# Fitting a minibinder to a helix and its neighboring loops

An aspartate on one of the target's helices hydrogen-bonds directly to the backbone of our starting binder. It belongs to a peptidoglycan binding-like domain-containing protein from Arachnia propionica, and its partner is a 93-residue minibinder. Every complex here is a computed model, and every binding outcome is a prediction drawn from those models, not a measurement.

Target sequence: MNRRSVLKLAPIGVLGVGLAAANVSNASAWGGAPDWWTTEDTQWSMALFGFLGFDEIDGVYGPRTTEAVRNFQYQRNLAVDGIVGSATVDSITHVVMNVQDVVDVRMDGLAGPVTRQGVTDYQIRHGLTVTRFADYPTLAHMGKPFFRDMRGG

Starting binder: MKTEEEKEEEIEEKAAEIAKKLLHEYNKALFKAYENGLPPPSKEVQKKILEDVLKEYGISEELIKALLEAVDNYPGFGAALVKVYRSLVEYFR

This is the structural model for those sequences.
């Protein structure tokens, strides 16, 4: 039961009613984030790409996480609202799976320590600056120019 | 004689191979759209990629039909592909 059991229709479900209710109603074309998607999943994903520090993964959806999500949404041509709805989760999943494919780790679309290590090993193996982030130079080397600023706008 | 762990790894590798092909075909359409200032590939394009690749790998028509229907529940080809991957793991198990 408890593998992947993330039953979170709204991230908290109880409090933050005004914010959560407004966010869900306007988050995406297909509604809110899947029940299994957590704040920590968001934070790991933002950190993987350098929009958040790895030391900022604390499971709390605060201002830094909001700003990281807004930056990701801008770079992926999504609605820039800082709210993780189904479109944002889909976009995160797509780019994370692409990184996982290149670094040869499980393609589950969930960023985490294994994916971070895969990126680190990739940077070392290819003589890149070892930032431990799938940053723009690393993504460019992978042939994965997914972010708007990598494509000149 | 294969261990339980080795059998599971082989199943996951087979499913991953198909998922990688799907991702690569989708990426080709996506980057072409980017170059032309167009939206991401439509649901129709996503389904055609899914159907063509799954048929190439000999996946049953029954599973292909179910996955084509399931893709409509997702806005794009990220979370949908995770669903496809997991379905393939079960199919090969």
């Amino acid at each position: 039961m408890n593998r992947r059991s993330v039953l979170k229709l709204a991230p908290i479900g109880v409090l933050g009613v005004g914010l959560a209710a407004a966010n869900v109603s306007n988050a995406s074309a297909w509604g809110g984030a899947p029940d299994w998607w957590t704040t920590e999943d968001t934070q790991w994903s933002m950190a993987l790409f350098g929009f958040l520090g790895f030391d900022e993964i604390d499971g709390v959806y605060g201002p830094r996480t909001t700003e990281a999500v807004r930056n990701f949404q801008y770079q992926r041509n999504l609605a820039v609202d800082g709210i993780v709805g189904s479109a944002t989760v889909d976009s995160i999943t797509h780019v994370v799976m692409n990184v996982q494919d290149v670094v040869d780790v499980r393609m589950d679309g969930l960023a985490g320590p294994v994916t971070r290590q895969g990126v680190t090993d990739y940077q070392i193996r290819h003589g890149l600056t070892v930032t431990r982030f799938a940053d723009y130079p690393t993504l460019a080397h992978m042939g994965k120019p997914f972010f708007r600023d990598m494509r000149g706008g | 004689m294969k261990t339980e762990e080795e059998k599971e790894e082989e199943i996951e590798e087979k499913a991953a191979e198909i998922a990688k092909k799907l991702l690569h075909e989708y990426n080709k359409a996506l980057f072409k759209a980017y170059e032309n200032g167009l939206p991401p590939p439509s649901k129709e394009v996503q389904k055609k990629i899914l159907e063509d690749v799954l048929k190439e790998y000999g996946i049953s028509e029954e599973l292909i039909k179910a996955l084509l229907e399931a893709v409509d529940n997702y806005p794009g080809f990220g979370a949908a592909l995770v669903k496809v991957y997991r379905s393939l793991v079960e199919y090969f198990r």

Each design mutates the parent, meaning the best binder so far, and is compared with it. Mutations carry forward only when a design becomes the new parent. Residues are the binder's unless marked as the target's.

## Helix 1 and the loop before helix 4

Problem: Leu23 rests against target Met97 and Asn98, Gly76 grazes target Asp90, and Ala79 meets that aspartate through packing and a backbone hydrogen bond. What does p.Leu23Lys + p.Gly76Lys + p.Ala79Leu do?

Solution: It is computed to be highly unfavorable, and no reliable pose emerges. Burying a charge at position 23 may be costly, but the mutations are not separated.

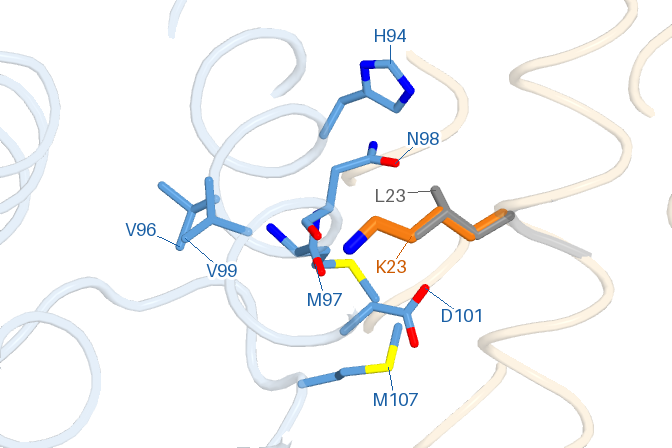
The p.Leu23Lys mutation, overlaid on the parent's pose, with the old side chain gray, the new one orange, and target residues including Met97 and Asn98 blue. Only one of the repeated predictions is pictured each time, with dashes for its possible hydrogen bonds; the discussion ignores those that don't recur across predictions.

Problem: Phe31 lies against target Pro145 and Phe146. How does p.Phe31Leu fare?

Solution: This is expected to be a far weaker binder, with no dependable placement. In this parent, leucine probably cannot replace the broad aromatic face offered to those two rings.

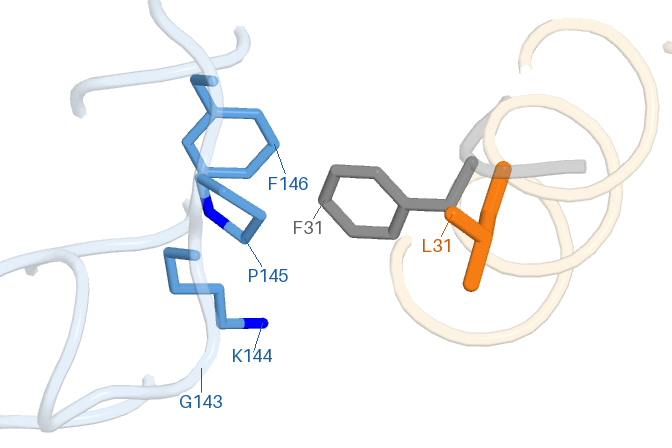
The p.Phe31Leu mutation, overlaid on the parent's pose, near target Pro145 and Phe146.

Problem: Leu30 brushes target His94 and Phe146, Tyr74 skims target Trp30, and Pro75 nestles among target Trp30, Ser86, Ala87 and Asp90. What follows from p.Leu30Ser + p.Tyr74Glu + p.Pro75Leu?

Solution: The combination is expected to reduce affinity sharply, and the binder's position becomes uncertain. A looser loop carrying negative charge near target Asp90 is one possible cause.

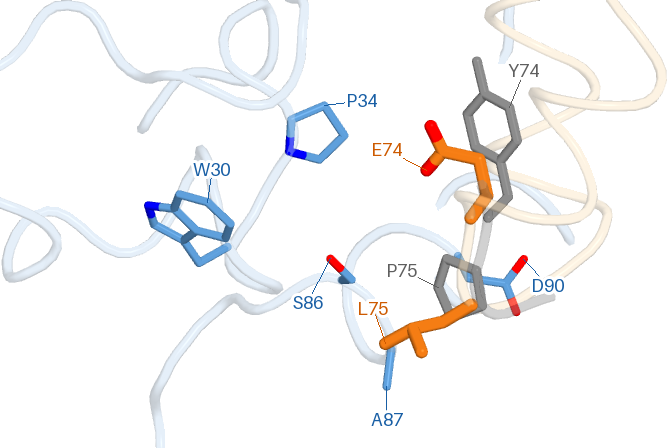
Mutations p.Tyr74Glu + p.Pro75Leu beside target Trp30, Ser86 and Asp90.

Problem: Tyr26 leans on target His94, Asn27 hydrogen-bonds to target His94 and Asn98, and Tyr34 bonds to target Arg76 while touching target Arg151. What about p.Tyr26Lys + p.Asn27Asp + p.Tyr34Met?

Solution: The set is computed to be strongly unfavorable and yields no trustworthy pose. It may disrupt too much packing and hydrogen bonding along one helix face.

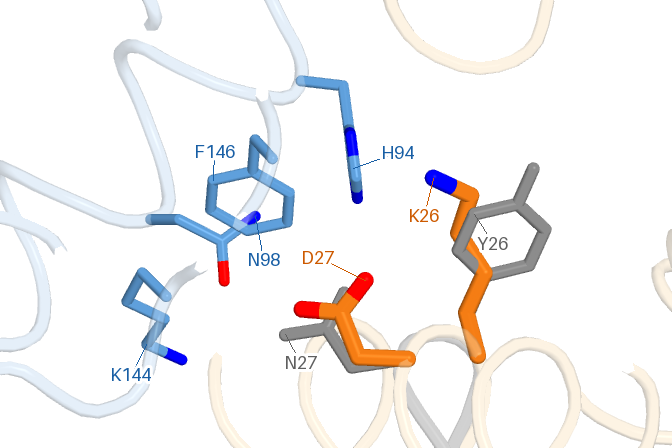
Mutations p.Tyr26Lys + p.Asn27Asp, overlaid on the parent's pose, near target His94 and Asn98.

## Around the rim of the site

Problem: Ala16, on helix 1, has no persistent target contact. What happens with p.Ala16Ser?

Solution: It is expected to enhance affinity greatly, and this design becomes the parent. Ser16 packs against target Met107 and hydrogen-bonds to its backbone, plausibly anchoring the helix to that loop. The pose shifts: Ala19 also reaches target Met107, Glu12 loses its salt bridge to target Arg106, and Phe31 trades target Pro145 and Phe146 for target Pro11.

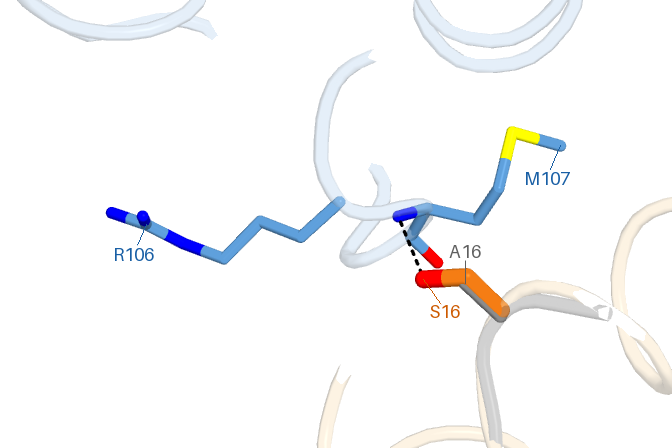
The p.Ala16Ser mutation near target Arg106 and Met107, with the old binder overlaid on the new pose.

Problem: Tyr34 and Glu35 now lack steady partners, while Leu81 on helix 4 touches target Met97. How does p.Tyr34Phe + p.Glu35Gln + p.Leu81Lys compare?

Solution: It is computed to be about neutral, so the parent stays. Phe34 finds target Ile12, and Gln35 remains free. Lys81 keeps the methionine contact and hydrogen-bonds to target His94, while Asn27 loses its bond there. Gains and losses may cancel.

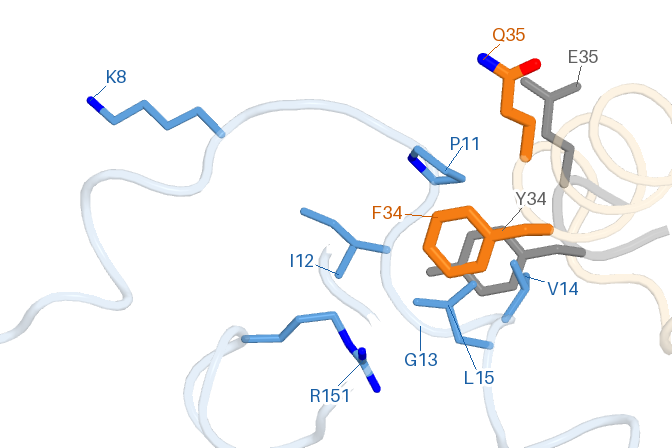
Mutations p.Tyr34Phe + p.Glu35Gln beside target Pro11 and Ile12.

Problem: Asn73, on helix 3, only grazes target Trp30. Does p.Asn73Ser matter?

Solution: Affinity is expected to stay much the same, and the mutation is not kept. Serine makes an equally faint contact, suggesting that neither side chain contributes much.

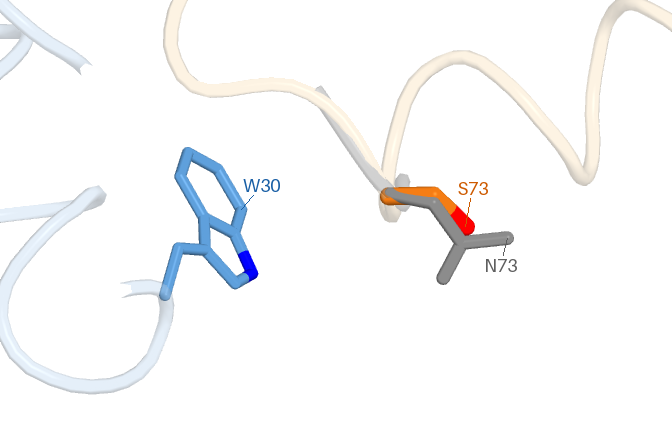
The p.Asn73Ser mutation beside target Trp30.

## Facing target His94, Asp101 and Met107

Problem: Ser16 touches target Met107 and hydrogen-bonds to its backbone. What does p.Ser16Glu do?

Solution: A much weaker binder is expected. Glu16 retains the hydrogen bond, but the pose shifts, and both it and Ala19 lose their packing against target Met107. The bond alone seems insufficient; serine's small size probably lets the helix sit close.

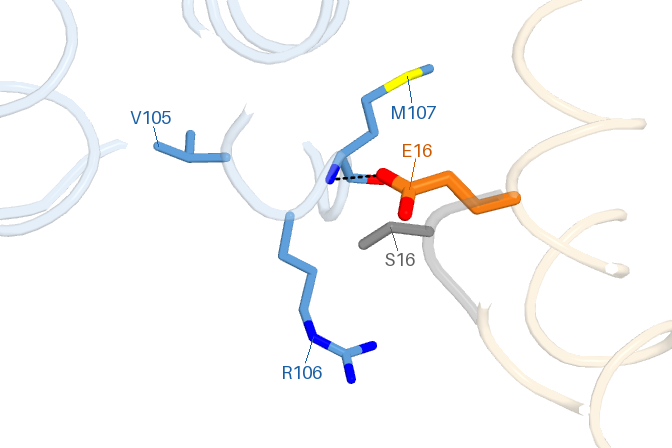
The p.Ser16Glu mutation beside target Val105, Arg106 and Met107.

Problem: Lys20 lies along target Asp101 and Met107 and pairs with target Asp104. His24 hydrogen-bonds to target Asp101, and Tyr26 rests on target His94. How does p.Lys20Arg + p.His24Lys + p.Tyr26Arg fare?

Solution: It is computed to be very unfavorable. Arg20 forms salt bridges with both aspartates and Arg26 bonds to the histidine, but Lys24 scarcely reaches target Asp101. Ala19, Phe31 and Pro75 also lose packing, which may outweigh the polar gains.

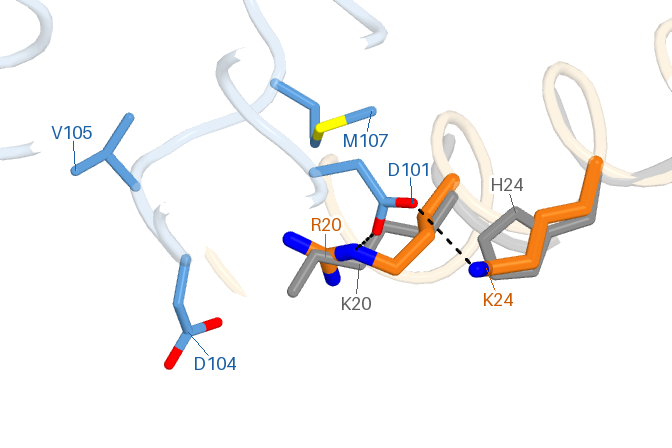
Mutations p.Lys20Arg + p.His24Lys near target Asp101 and Asp104.

Problem: Tyr26 sits within helix 1, against target His94. What is the effect of p.Tyr26Pro?

Solution: Proline is expected to reduce affinity substantially. It makes no lasting contact, and in the shifted pose Asn27 loses its bonds to target His94 and Asn98, although Tyr34 finds new partners. Lacking a backbone amide hydrogen, proline likely distorts the helix.

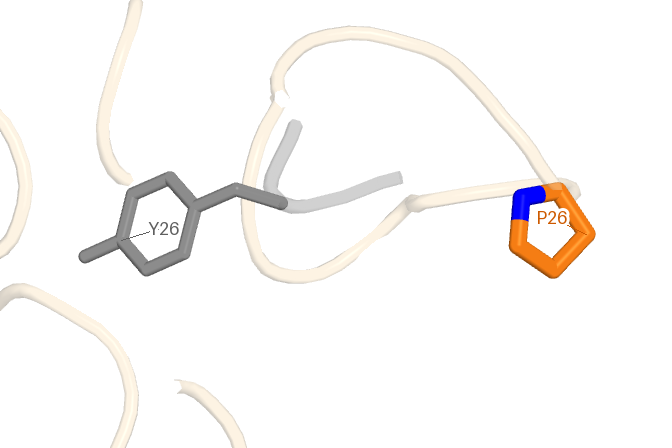
The p.Tyr26Pro mutation, with the old binder overlaid on the new pose and no target residue close enough to draw.

## Helices 1 and 4 across the site

Problem: Ala19 and Lys20 touch target Met107, and the lysine also engages target Asp101 and Asp104. Ala79's backbone bonds to target Asp90 and Thr93. What comes of p.Ala19Val + p.Lys20Arg + p.Ala79Leu?

Solution: The trio is computed to be favorable and joins Ser16 in the new parent. Val19 spans target Met97 and Met107. Arg20 forms salt bridges with target Asp101 and Asp104 and bonds to the backbone of target Val105. Leu79 keeps its backbone bonds while packing against target Pro34, Trp36, Val89 and Asp90.

Fuller hydrophobic packing and arginine's branched, charged tip could both help, though no mutation is isolated. Arg20 and Leu79 each appear in an earlier rejected design, a reminder that a group's outcome is no verdict on each member.

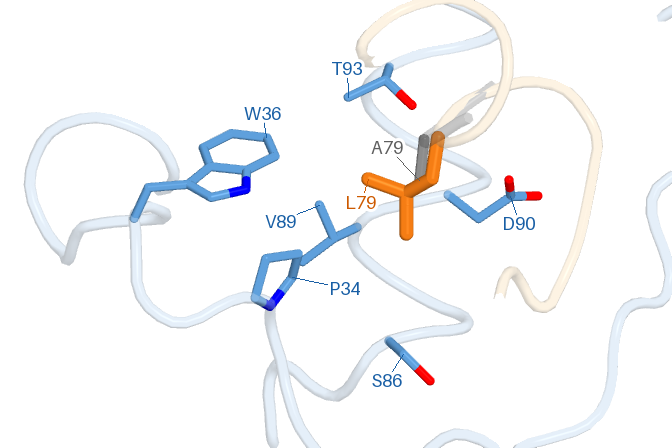
The p.Ala79Leu mutation among target Pro34, Trp36, Val89 and Asp90.

Problem: Arg20 holds that polar network, Asn27 bonds to target His94 and Asn98, and Tyr74 skims target Trp30. What about p.Arg20Asn + p.Asn27Ile + p.Tyr74Leu?

Solution: This is expected to be a far weaker binder, and no convincing pose appears. Asparagine lacks arginine's reach and charge, and isoleucine's side chain cannot hydrogen-bond, so both polar anchors are probably compromised.

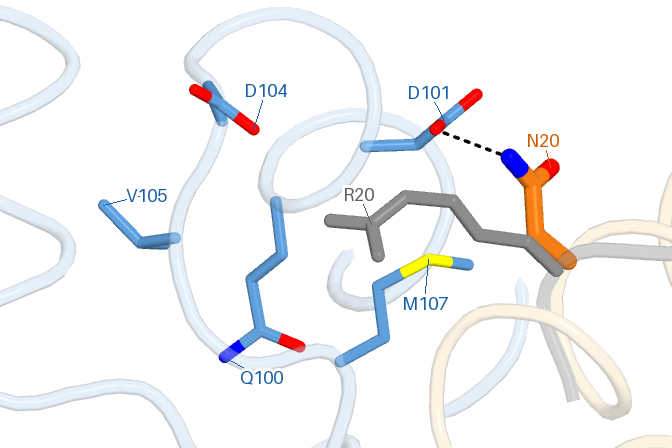
The p.Arg20Asn mutation near target Asp101, Asp104 and Val105.

Problem: Ser16 and Arg20 grip the loop around target Met107, while Leu30 touches target Val17. How does p.Ser16Arg + p.Arg20Lys + p.Leu30Tyr compare?

Solution: It is computed to be unfavorable. Arg16 takes over the salt bridge to target Asp104, Lys20 pairs with target Asp101, and Tyr30 reaches target Arg76, His94 and Phe146. However, the pose shifts, Val19 leaves both target methionines, and His24 loses its hydrogen bond. Bulkier residues may be prying the helix from its seat.

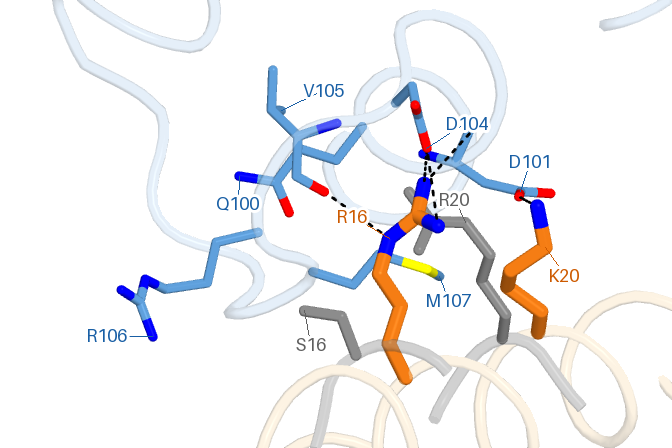
Mutations p.Ser16Arg + p.Arg20Lys near target Asp101, Asp104 and Met107.

Problem: Leu30 rests against target Val17. What does p.Leu30Met change?

Solution: Little change in affinity is expected, and the parent stands. Met30 has no stable partner and Tyr34 also leaves target Val17, suggesting that these contacts are dispensable.

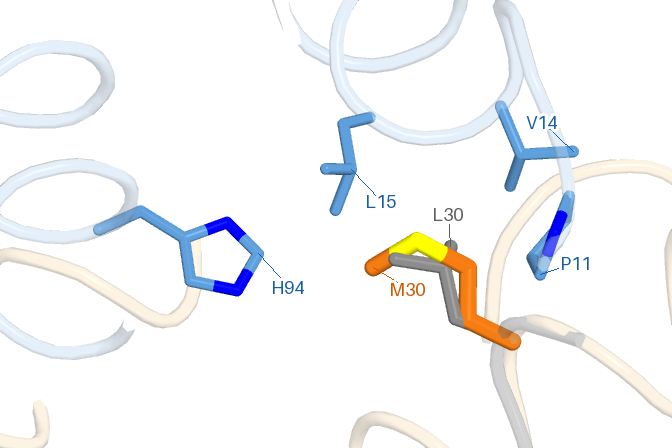
The p.Leu30Met mutation near target Leu15 and His94, with the old binder overlaid on the new pose.

Problem: Arg20 pairs with target Asp101 and Asp104. On helix 4, Tyr85 meets target Met107 and Asp108, and Arg86 lies against target Trp36. What follows from p.Arg20Tyr + p.Tyr85Lys + p.Arg86Pro?

Solution: Together they are expected to reduce affinity steeply. Tyr20 retains only target Met107, Lys85 sits near the like-charged target Arg106, and Pro86 has no steady contact. The pose shifts and Ser16 lets go. Lost salt bridges, repulsion and a strained helix could all contribute.

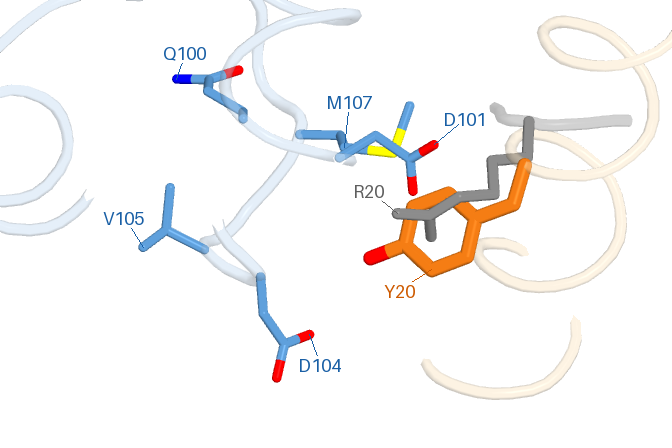
The p.Arg20Tyr mutation near target Asp101, Asp104 and Met107.

## Around the target's tryptophans and central helix

Problem: Pro75 touches target Trp30, Ser86 and Asp90, Gly78's backbone bonds to target Asp90 and Thr93, and Tyr85 covers target Met107 and Asp108. How does p.Pro75Val + p.Gly78Pro + p.Tyr85Met fare?

Solution: It is computed to be roughly neutral and is not adopted. Val75 loses the tryptophan contact, while Met85 keeps tyrosine's partners. In a shifted pose, Pro78 packs against target Asp90, Thr93 and His94, perhaps offsetting lost backbone bonds. Proline is generally easier to accommodate at the start of a helix, as here.

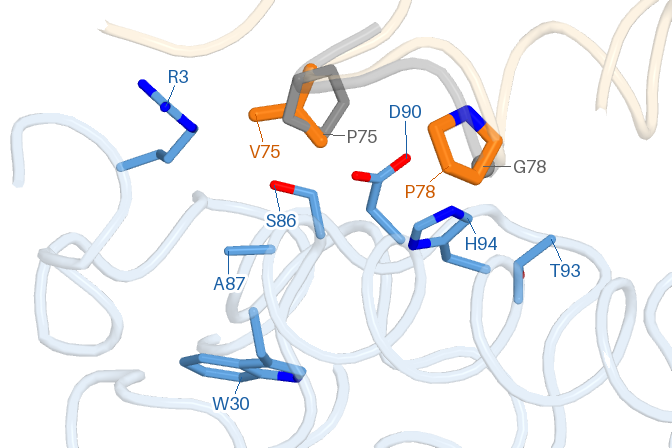
Mutations p.Pro75Val + p.Gly78Pro near target Ser86, Asp90, Thr93 and His94.

Problem: Lys43, on helix 2, lies against target Trp30. What happens with p.Lys43His?

Solution: A comparable binder is expected, so the parent remains. His43 keeps the contact and Leu30 picks up target Leu15. Either side chain apparently gives the tryptophan an adequate surface.

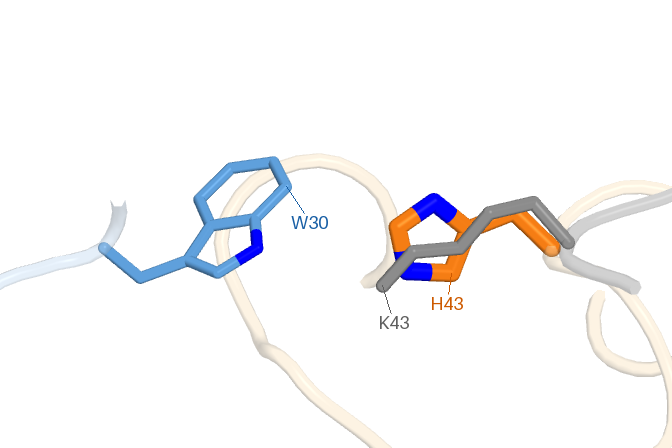
The p.Lys43His mutation beside target Trp30.

Problem: Leu23 contacts target Met97 and Asn98, Leu30 meets target Val17, and Arg86 rests on target Trp36. What does p.Leu23Ile + p.Leu30Ile + p.Arg86Gln do?

Solution: It is expected to reduce affinity. Ile23 keeps both partners, but the pose shifts and Ile30 and Gln86 lose theirs. Since p.Leu30Met sheds the valine contact with little predicted cost, the lost tryptophan contact or the altered shape at position 23 seems the likelier cause.

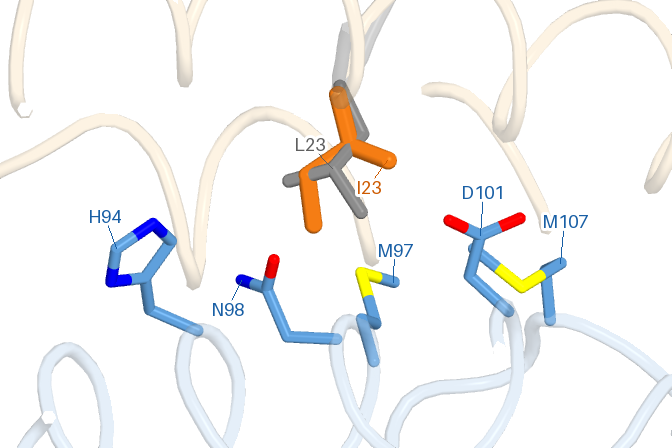
The p.Leu23Ile mutation beside target Met97 and Asn98.

## What this target wants

The best design carries p.Ala16Ser + p.Ala19Val + p.Lys20Arg + p.Ala79Leu and is expected to be a far stronger binder than the start, with a confidently modeled interface.

Final binder: MKTEEEKEEEIEEKASEIVRKLLHEYNKALFKAYENGLPPPSKEVQKKILEDVLKEYGISEELIKALLEAVDNYPGFGLALVKVYRSLVEYFR

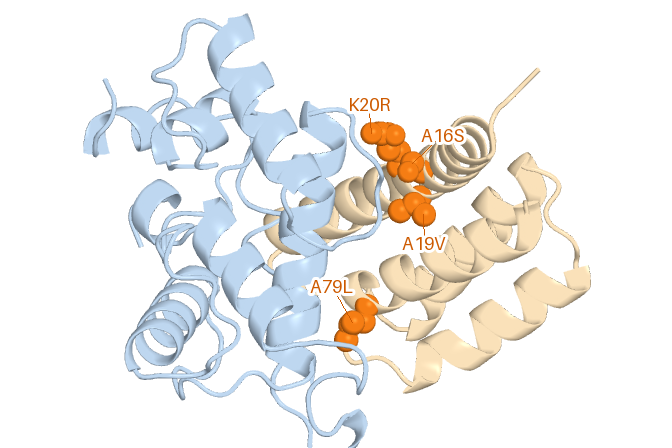
The final complex, with the target pale blue, the binder pale orange, and side chains that differ from the start as orange spheres.

The predictions favor a small hydrogen-bonding residue at binder position 16, beside target Met107; serine there is the only gain traced to a single mutation. As a group, they also favor valine at 19 against the target's methionines, arginine at 20 facing target Asp101 and Asp104, and leucine at 79 against target Pro34, Trp36 and Val89.

Along the target's central helix, the favored model keeps hydrophobic Leu23, aromatic Tyr26, and hydrogen-bonding His24 and Asn27, with the backbone at the start of helix 4 meeting target Asp90 and Thr93. Binder positions 30, 43 and 73 each tolerate the single substitution tried.

The predictions argue against glutamate at 16, proline within helix 1 and, at least in the starting pose, leucine at 31. More tentatively, because the evidence comes from combined mutations, they discourage burying charge at 23, removing the positive charge at 20, placing lysine near target Arg106, and giving up Arg86's contact with target Trp36.